# Substitutions in a minibinder against a WYL domain-containing protein

The target was a WYL domain-containing protein from Balneolales, possibly a single domain of it.

Target sequence: MSKVTETQQTILRHLIYTEHYNYIREETGLAVGVIRDDLITLSHLNMIEIFEDQDGTAGRKIRHFDNDHPELFHYRATKWGLDAMSSR

Starting binder sequence: SKTRKELLRDRGLELATELSEAQGVSEEVKASILAEVERRVAASGGTSDDVFEILMDLFDKIKAAA

Here is the predicted structure of the unmutated complex.
């Protein structure tokens, strides 16, 4: 059984490198509410890391993002996120 | 300055290192994995999807062999 949902898998595979929220929207085509809820869940599961925006690039790593404004942050998958996608 | 493909290659190598260490493979096997990641990324389009698939394929095979 997969440890993550289909939309969470779709998001994770686009987060190998650190990416801004807008990139996730553009690449996945998922609804903004779906992306927001999935980012919250993936963060709680330690499957993504979160970074402040610093002039359009990823800045300081932070533990929590403002869930009401995910568009202000950058994200990347962790090894745990990738491991969750493994068939084993 | 690095291109996007180079940035994704470097991130792929970082993740491959972390996953190799989690699997407890020898330094020789880890070096072989990293070389293979670099070779396959170079031969690919260098997208996030490409790097993701390369990592998943290699680690699924390593896990299956253990």
């Amino acid at each position: 059984m997969s440890k993550v949902t289909e939309t969470q898998q779709t998001i994770l595979r686009h987060l190998i490198y650190t990416e801004h929220y807008n990139y996730i929207r553009e690449e996945t085509g998922l609804a903004v509410g779906v992306i927001r809820d999935d980012l919250i869940t993936l963060s709680h599961l330690n499957m993504i890391e979160i970074f402040e925006d610093q002039d359009g690039t990823a800045g300081r790593k932070i533990r929590h993002f403002d869930n009401d404004h995910p568009e202000l942050f950058h994200y990347r998958a962790t090894k745990w996120g990738l491991d969750a996608m493994s068939s084993r | 300055s690095k291109t996007r493909k180079e940035l994704l290659r470097d991130r792929g190598l970082e993740l491959a290192t972390e996953l190799s260490e989690a699997q407890g493979v020898s330094e020789e096997v880890k070096a072989s994995i990293l070389a293979e990641v670099e070779r396959r990324v170079a031969a690919s389009g260098g997208t996030s999807d490409d790097v993701f698939e390369i990592l998943m394929d290699l680690f699924d095979k390593i896990k299956a062999a253990a």

All structures and effects on binding described here were predicted by computation, and none was measured in an experiment.

## Helices 1 and 3 at the edges of the site

The first step put phenylalanine in place of Leu19, in the binder's helix 1, and valine in place of Ser48, in its helix 3. Predicted affinity rose. Leu19 had rested against the target's Lys79, and the larger ring kept that contact while also reaching Asp83. Ser48 had hydrogen bonded to the backbone of the target's Arg13 and Ile16. Valine could not make those bonds, but it stayed against His14.

Nearby, the binder's Leu15, Leu55 and Phe59 gained contacts with the target's Thr78, Ile16 and Lys79, respectively. The binder's Leu8 lost the target's Tyr17, and Leu15 and Val51 lost Ile16. Better nonpolar packing may have outweighed the missing hydrogen bonds, although neither substitution could be credited alone. This variant became the parent sequence, the best design so far and the basis for the next comparison.

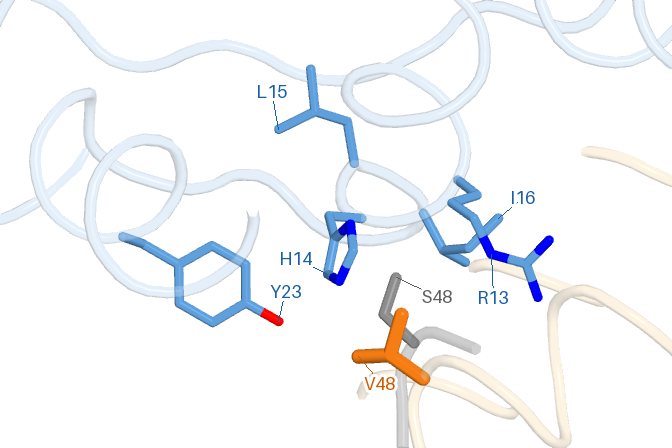
Valine in place of Ser48 near the target's Arg13, His14 and Ile16, with the old side chain gray, the new one orange and target residues blue. Throughout, dashed lines are the polar contacts of just the one model drawn; a bond that most other predictions lack is treated as absent in the text.

With arginine in place of both Leu7 (helix 1) and Lys63 (helix 3), the binder was predicted to bind much more weakly. Arg7 lay against the target's Tyr17, as leucine had, and added a hydrogen bond to it. Arg63 kept the salt bridge to the target's Asp83 but exchanged contacts with Arg88 for contacts with Ser86. Elsewhere some contacts formed, while the binder's Leu15, Phe19 and Leu55 came away from the target's Thr78, Lys79 and Leu82. That lost packing might have mattered, though the contacts did not clearly explain so large a drop. The parent sequence was kept.

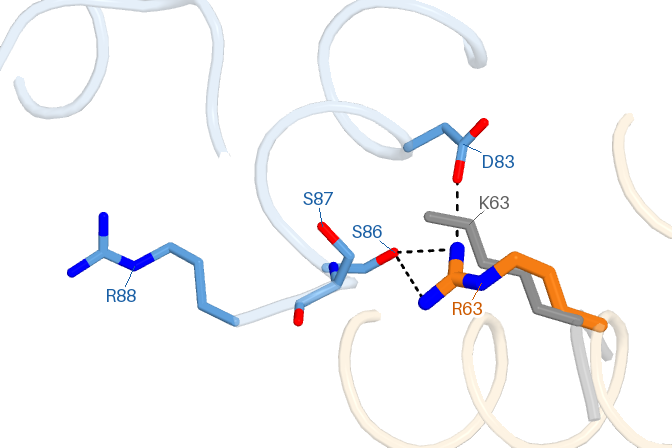
Arginine in place of Lys63, with the target's Asp83, Ser86, Ser87 and Arg88.

Tyrosine in place of Leu7, tried alone, made predicted affinity fall steeply. Leucine had lain against the ring of the target's Tyr17. Two aromatic rings can stack favorably, but they need the right spacing and angle, which this position may not have offered. The variant could not be placed reliably on the target, so its own contacts remained unknown. Leu7 stayed.

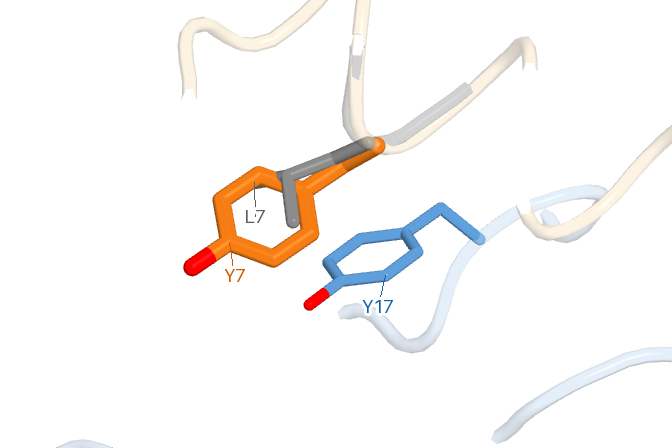
Tyrosine in place of Leu7, beside the target's Tyr17.

## Around the target's Ile16, Leu82 and Asp83

The next step combined arginine in place of Leu15 (helix 1) with methionine in place of Val51 (helix 3). Predicted affinity decreased greatly, and the model gave no dependable binding arrangement. In the parent sequence, Leu15 sat against the target's Thr78, Lys79 and Leu82, whereas Val51 only grazed Ile16. Arginine would have brought a positive charge onto a partly nonpolar surface and close to a lysine. That was a plausible cost, but methionine's share could not be separated from it.

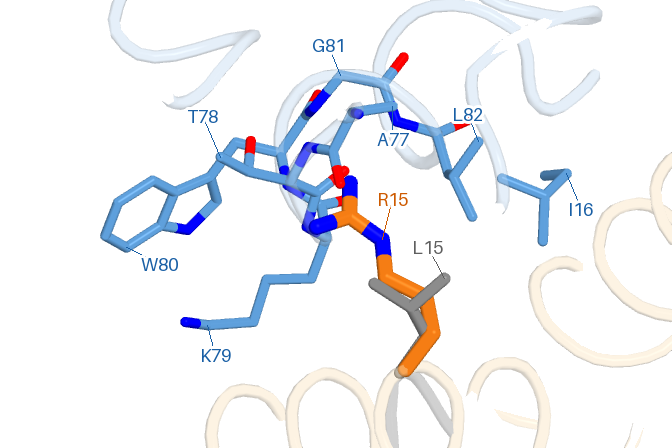
Arginine in place of Leu15, with the variant laid onto the parent's pose near the target's Thr78, Lys79 and Leu82.

A variant with serine in place of Leu55 and tyrosine in place of Phe59, both in helix 3, was predicted to bind far more weakly. Its position on the target was uncertain. Leu55 had covered the target's Ile16 and Leu82, and Phe59 had met Lys79, Leu82 and Asp83. Serine removed most of one hydrophobic side chain, while tyrosine added a hydroxyl that would need water or a hydrogen-bond partner. Either could have disturbed the packing around Leu82, and neither was carried forward.

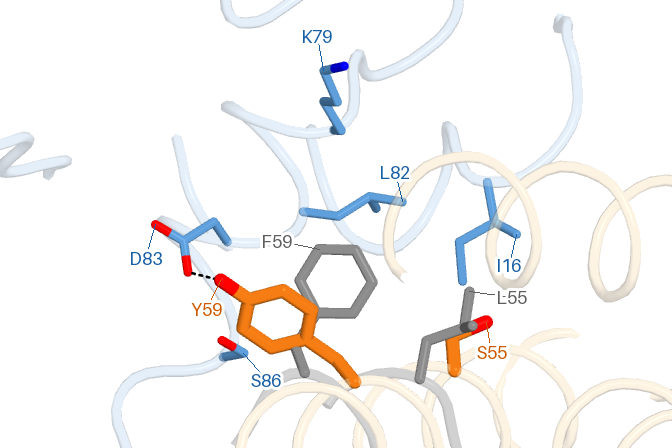
Serine in place of Leu55 and tyrosine in place of Phe59, with the target's Ile16, Lys79, Leu82 and Asp83.

Predicted affinity fell sharply with glutamate in place of Lys63. This lysine, near the end of helix 3, had formed a salt bridge with the target's Asp83 and had both touched Arg88 and hydrogen bonded to its backbone. No trustworthy complex emerged for the variant. Reversing the charge would have set one carboxylate beside another, probably turning attraction to Asp83 into repulsion.

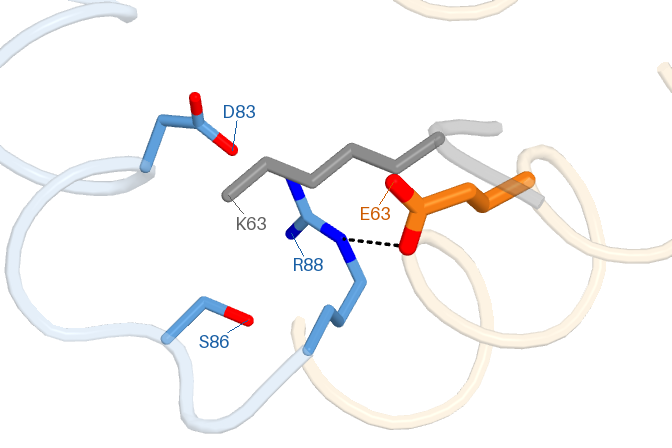
Glutamate in place of Lys63, near the target's Asp83, Ser86 and Arg88.

Alanine in place of Phe52, in helix 3, brought a large decrease in predicted affinity. The ring had spanned the target's Arg13, Ile16, Leu82 and Met85, but alanine's methyl group reached only Ile16. The effect spread along the helix: the binder's Met56 lost the target's Leu82, and Asp60 lost its hydrogen bonds to Ser86 and the backbone of Ser87. Phe52 therefore appeared both to fill a hydrophobic patch and to hold its neighbors in position. It was retained.

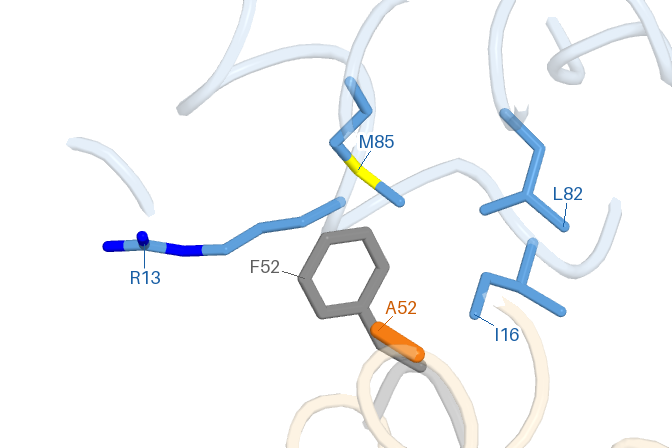
Alanine in place of Phe52, with the target's Arg13, Ile16, Leu82 and Met85.

## The target's Glu19, Arg13 and neighboring surfaces

With tyrosine in place of Arg4, near the start of helix 1, the binder was predicted to bind more tightly. Arginine had made a salt bridge with the target's Glu19 and a hydrogen bond to Tyr23. Tyrosine gave up both, instead lying against the target's loop residues Tyr17 and Glu19 and hydrogen bonding to Glu19. The binder's Val48 also gained contact with the target's Ile16, while Leu55 lost it.

Exposed salt bridges often contribute little because water competes for both charges. A ring that covered the loop while keeping a polar link to Glu19 may thus have been the better fit. This variant, carrying Tyr4, Phe19 and Val48, became the parent sequence.

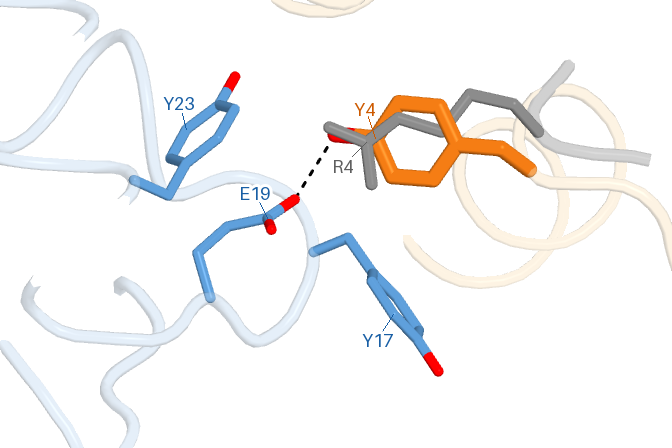
Tyrosine in place of Arg4, with the target's Tyr17, Glu19 and Tyr23.

Leucine in place of Glu53 came together with tyrosine in place of Lys63, and predicted affinity fell a long way. The model could not settle on how this variant bound. In the parent sequence, these helix 3 residues formed salt bridges, Glu53 with the target's Arg13 and Lys63 with Asp83. Neutral side chains could preserve neither. Unlike tyrosine at position 4, these replacements seemingly found nothing to compensate, although their separate effects were unknown.

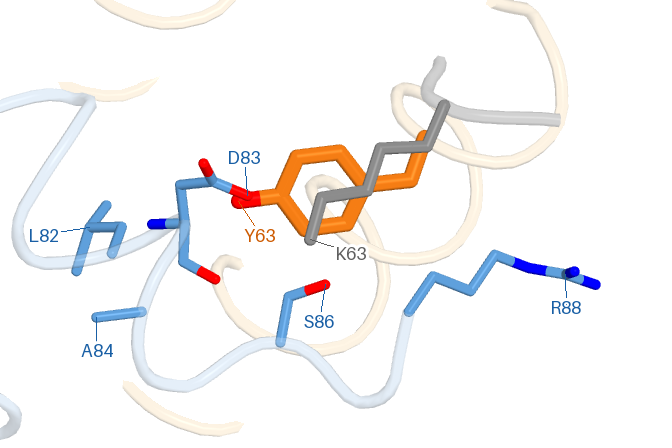
Tyrosine in place of Lys63, with the variant laid onto the parent's pose near the target's Asp83, Ser86 and Arg88.

The following step placed phenylalanine in place of Leu15 and leucine in place of Asp49. The result was predicted to bind much more weakly, with no reliable structure for the complex. Asp49, in helix 3, had paired with the target's Arg13, which leucine could not do. At position 15, a rigid ring may have fitted poorly among the target's Thr78, Lys79 and Leu82. Both substitutions were dropped.

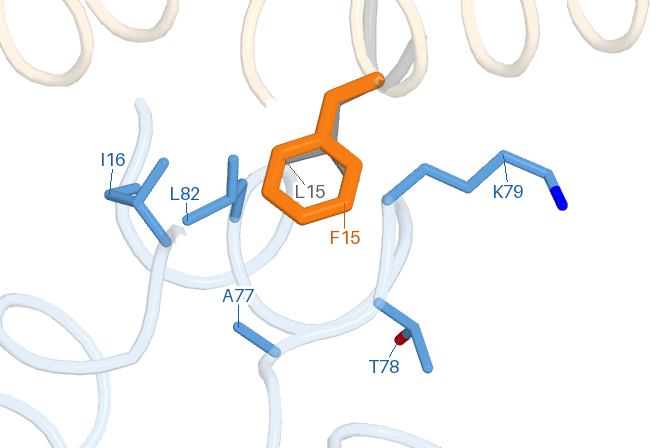
Phenylalanine in place of Leu15, with the variant laid onto the parent's pose near the target's Thr78, Lys79 and Leu82.

Tryptophan in place of both Ala22 (helix 1) and Phe52 decreased predicted affinity severely and left the binder's placement in doubt. Ala22 had been tucked against the target's Lys79 and Trp80, and Phe52 already reached across Arg13, Ile16, Leu82 and Met85. The bulky indole could have crowded either site. Taken with the alanine result, this hinted that position 52 needed a particular size, though the change at position 22 might have caused the whole loss.

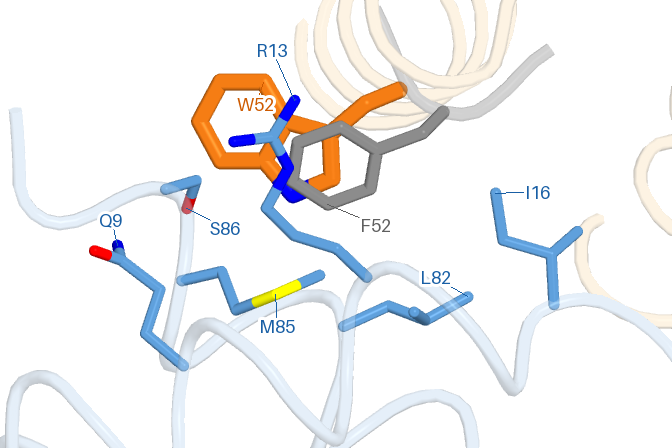
Tryptophan in place of Phe52, among the target's Arg13, Ile16, Leu82 and Met85.

## The target's Tyr17 loop and Lys79 helix

Isoleucine in place of Leu15 produced a steep fall in predicted affinity. No convincing complex was obtained to show what became of leucine's contacts with the target's Thr78, Lys79 and Leu82. The two side chains have the same mass and similar hydrophobicity, but isoleucine branches next to the backbone, which changes its reach and suits a helix less well. Because this substitution stood alone, it suggested that shape mattered here, beyond nonpolar character.

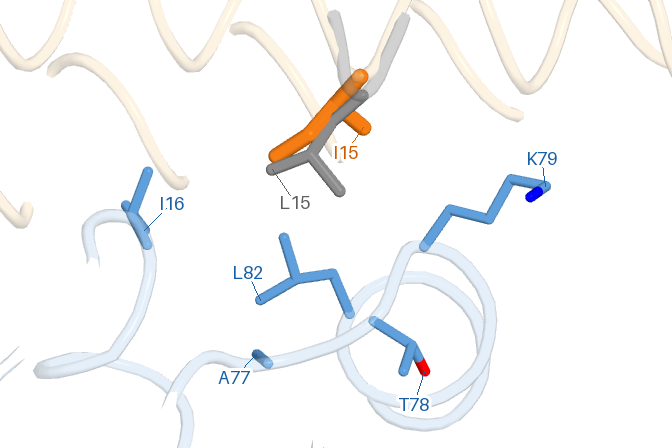
Isoleucine in place of Leu15, with the target's Thr78, Lys79 and Leu82.

Phenylalanine in place of Leu8 and glycine in place of Ala22, both in helix 1, gave a binder predicted to bind far more weakly. Leu8 had rested on the target's Ile16, whereas the ring merely brushed Tyr17. Glycine kept no consistent contact where alanine had met the target's Lys79 and Trp80. The binder's Tyr4 also lost the target's Glu19, and Leu15 lost Thr78, although Leu55 regained Ile16. Helix 1 seemed to have loosened along its length, perhaps helped by glycine's flexibility. The parent sequence stood.

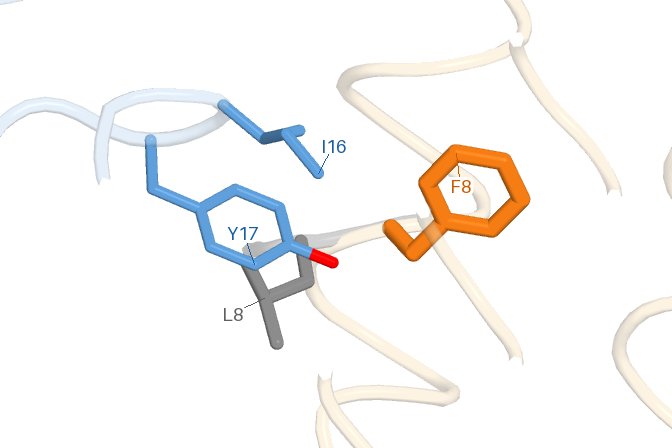
Phenylalanine in place of Leu8, near the target's Ile16 and Tyr17.

Predicted affinity decreased heavily with asparagine in place of Phe59, and the bound arrangement became uncertain. The ring had lain across the target's Lys79, Leu82 and Asp83. Although that surface includes charged residues, leucine and the carbon chain of lysine offer nonpolar area, which a short polar amide would probably have covered poorly.

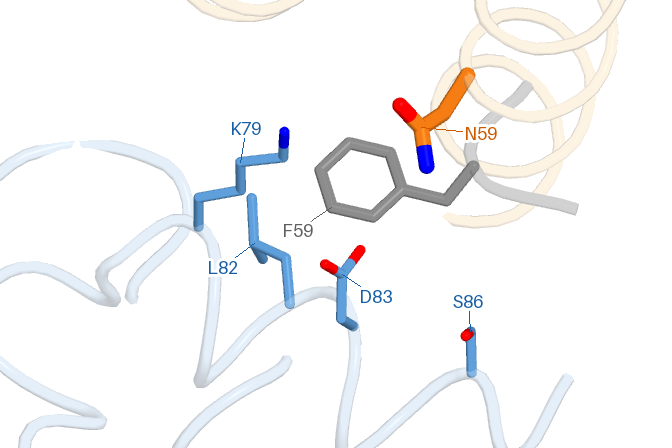
Asparagine in place of Phe59, with the target's Lys79, Leu82 and Asp83.

Another step paired isoleucine in place of Leu7 with tyrosine in place of Leu15. Predicted affinity fell greatly, without a credible model of the complex. The change at position 7 altered the branching next to the target's Tyr17, and the one at position 15 brought a large ring toward Thr78, Lys79 and Leu82. A poor fit at position 15 would agree with the earlier variants there, but either substitution could have been responsible.

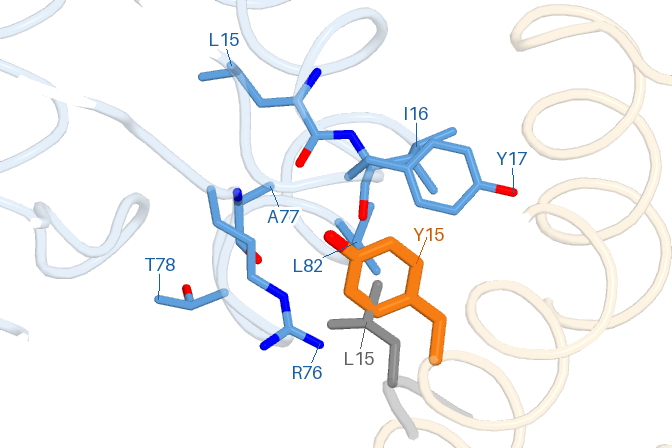
Tyrosine in place of Leu15, near the target's Ile16, Thr78 and Leu82.

With glutamine in place of both Leu7 and Arg11, in helix 1, the binder was predicted to bind much more weakly and could not be positioned with confidence. Arg11 had hydrogen bonded to the backbone of the target's Ile16 and Ala77 while lying against Ile16, Tyr17 and Arg76. Glutamine removed the positive charge near Arg76, but was probably too short to keep the same bonds. At position 7 it also made the contact with Tyr17 more polar. Any relief of repulsion was apparently outweighed.

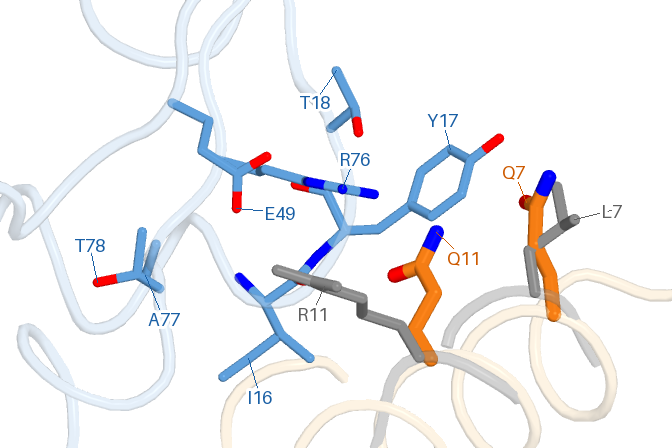
Glutamine in place of Leu7 and Arg11, with the variant laid onto the parent's pose near the target's Ile16, Tyr17, Arg76 and Ala77.

Glycine in place of Ala22, now joined by lysine in place of Phe59, led to a large decrease in predicted affinity. The variant's contacts could not be established. Both original residues had touched the target's Lys79. Lysine at position 59 might in principle have paired with the target's Asp83, but it removed the ring over Leu82 and put a like charge near Lys79. Glycine also took away the methyl group that had met Trp80.

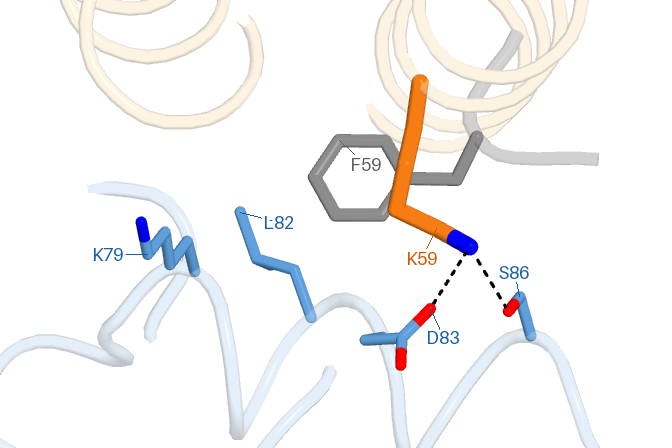
Lysine in place of Phe59, with the target's Lys79, Leu82 and Asp83.

Tyrosine in place of Leu7 was then tried on the parent sequence that carried Tyr4. Predicted affinity again fell sharply, and the complex again remained unresolved. With either arginine or tyrosine at position 4, leucine seemed the better partner for the target's Tyr17, so it was kept.

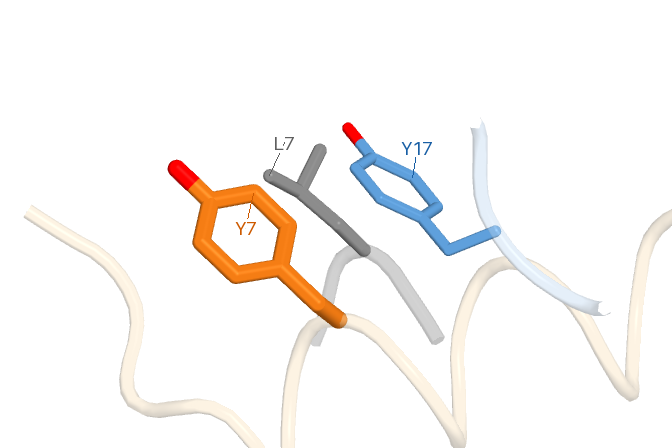
Tyrosine in place of Leu7 in the Tyr4 binder, beside the target's Tyr17.

## The whole interface

The best design overall had tyrosine in place of Arg4, phenylalanine in place of Leu19 and valine in place of Ser48. It was predicted to bind far more tightly than the starting binder, and its interface was modelled with confidence.

Final binder sequence: SKTYKELLRDRGLELATEFSEAQGVSEEVKASILAEVERRVAASGGTVDDVFEILMDLFDKIKAAA

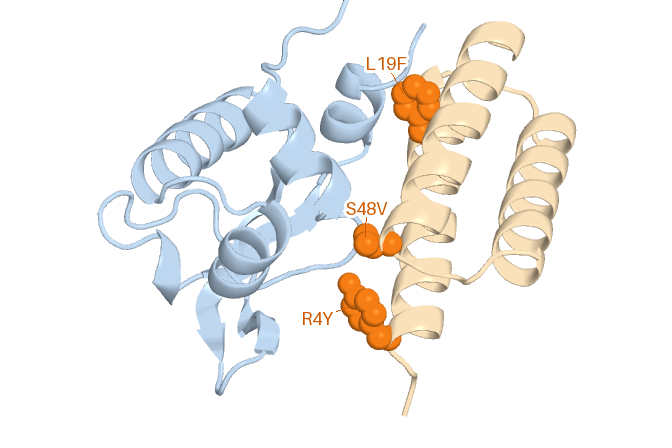
The whole final complex, with the target pale blue, the binder pale orange and the substituted Tyr4, Phe19 and Val48 as orange spheres.

The predictions favored a closely fitted nonpolar center over the target's Ile16, Lys79, Leu82 and Met85. Single substitutions supported leucine at binder position 15 and phenylalanine at 52 and 59, with Leu8, Leu55 and Met56 completing that surface in the model. At its edges, the favored design had Phe19 and a small Ala22 against the target's Lys79 and Trp80, and Val48 against His14 and Ile16. Along the target's Tyr17 and Glu19, the predictions preferred leucine at position 7 and tyrosine at position 4.

They also favored keeping the binder's polar partners: Lys63 for the target's Asp83, Asp49 and Glu53 for Arg13, and Arg11 for the backbone of Ile16 and Ala77. Of these, only Lys63 was changed on its own. Asp60 added modelled hydrogen bonds to the target's Ser86, Ser87 and Arg88. The changes to avoid, by these predictions, were shrinking the central rings or making them polar, reshaping Leu15, putting tyrosine at position 7, and facing the target's Asp83 with a negative charge.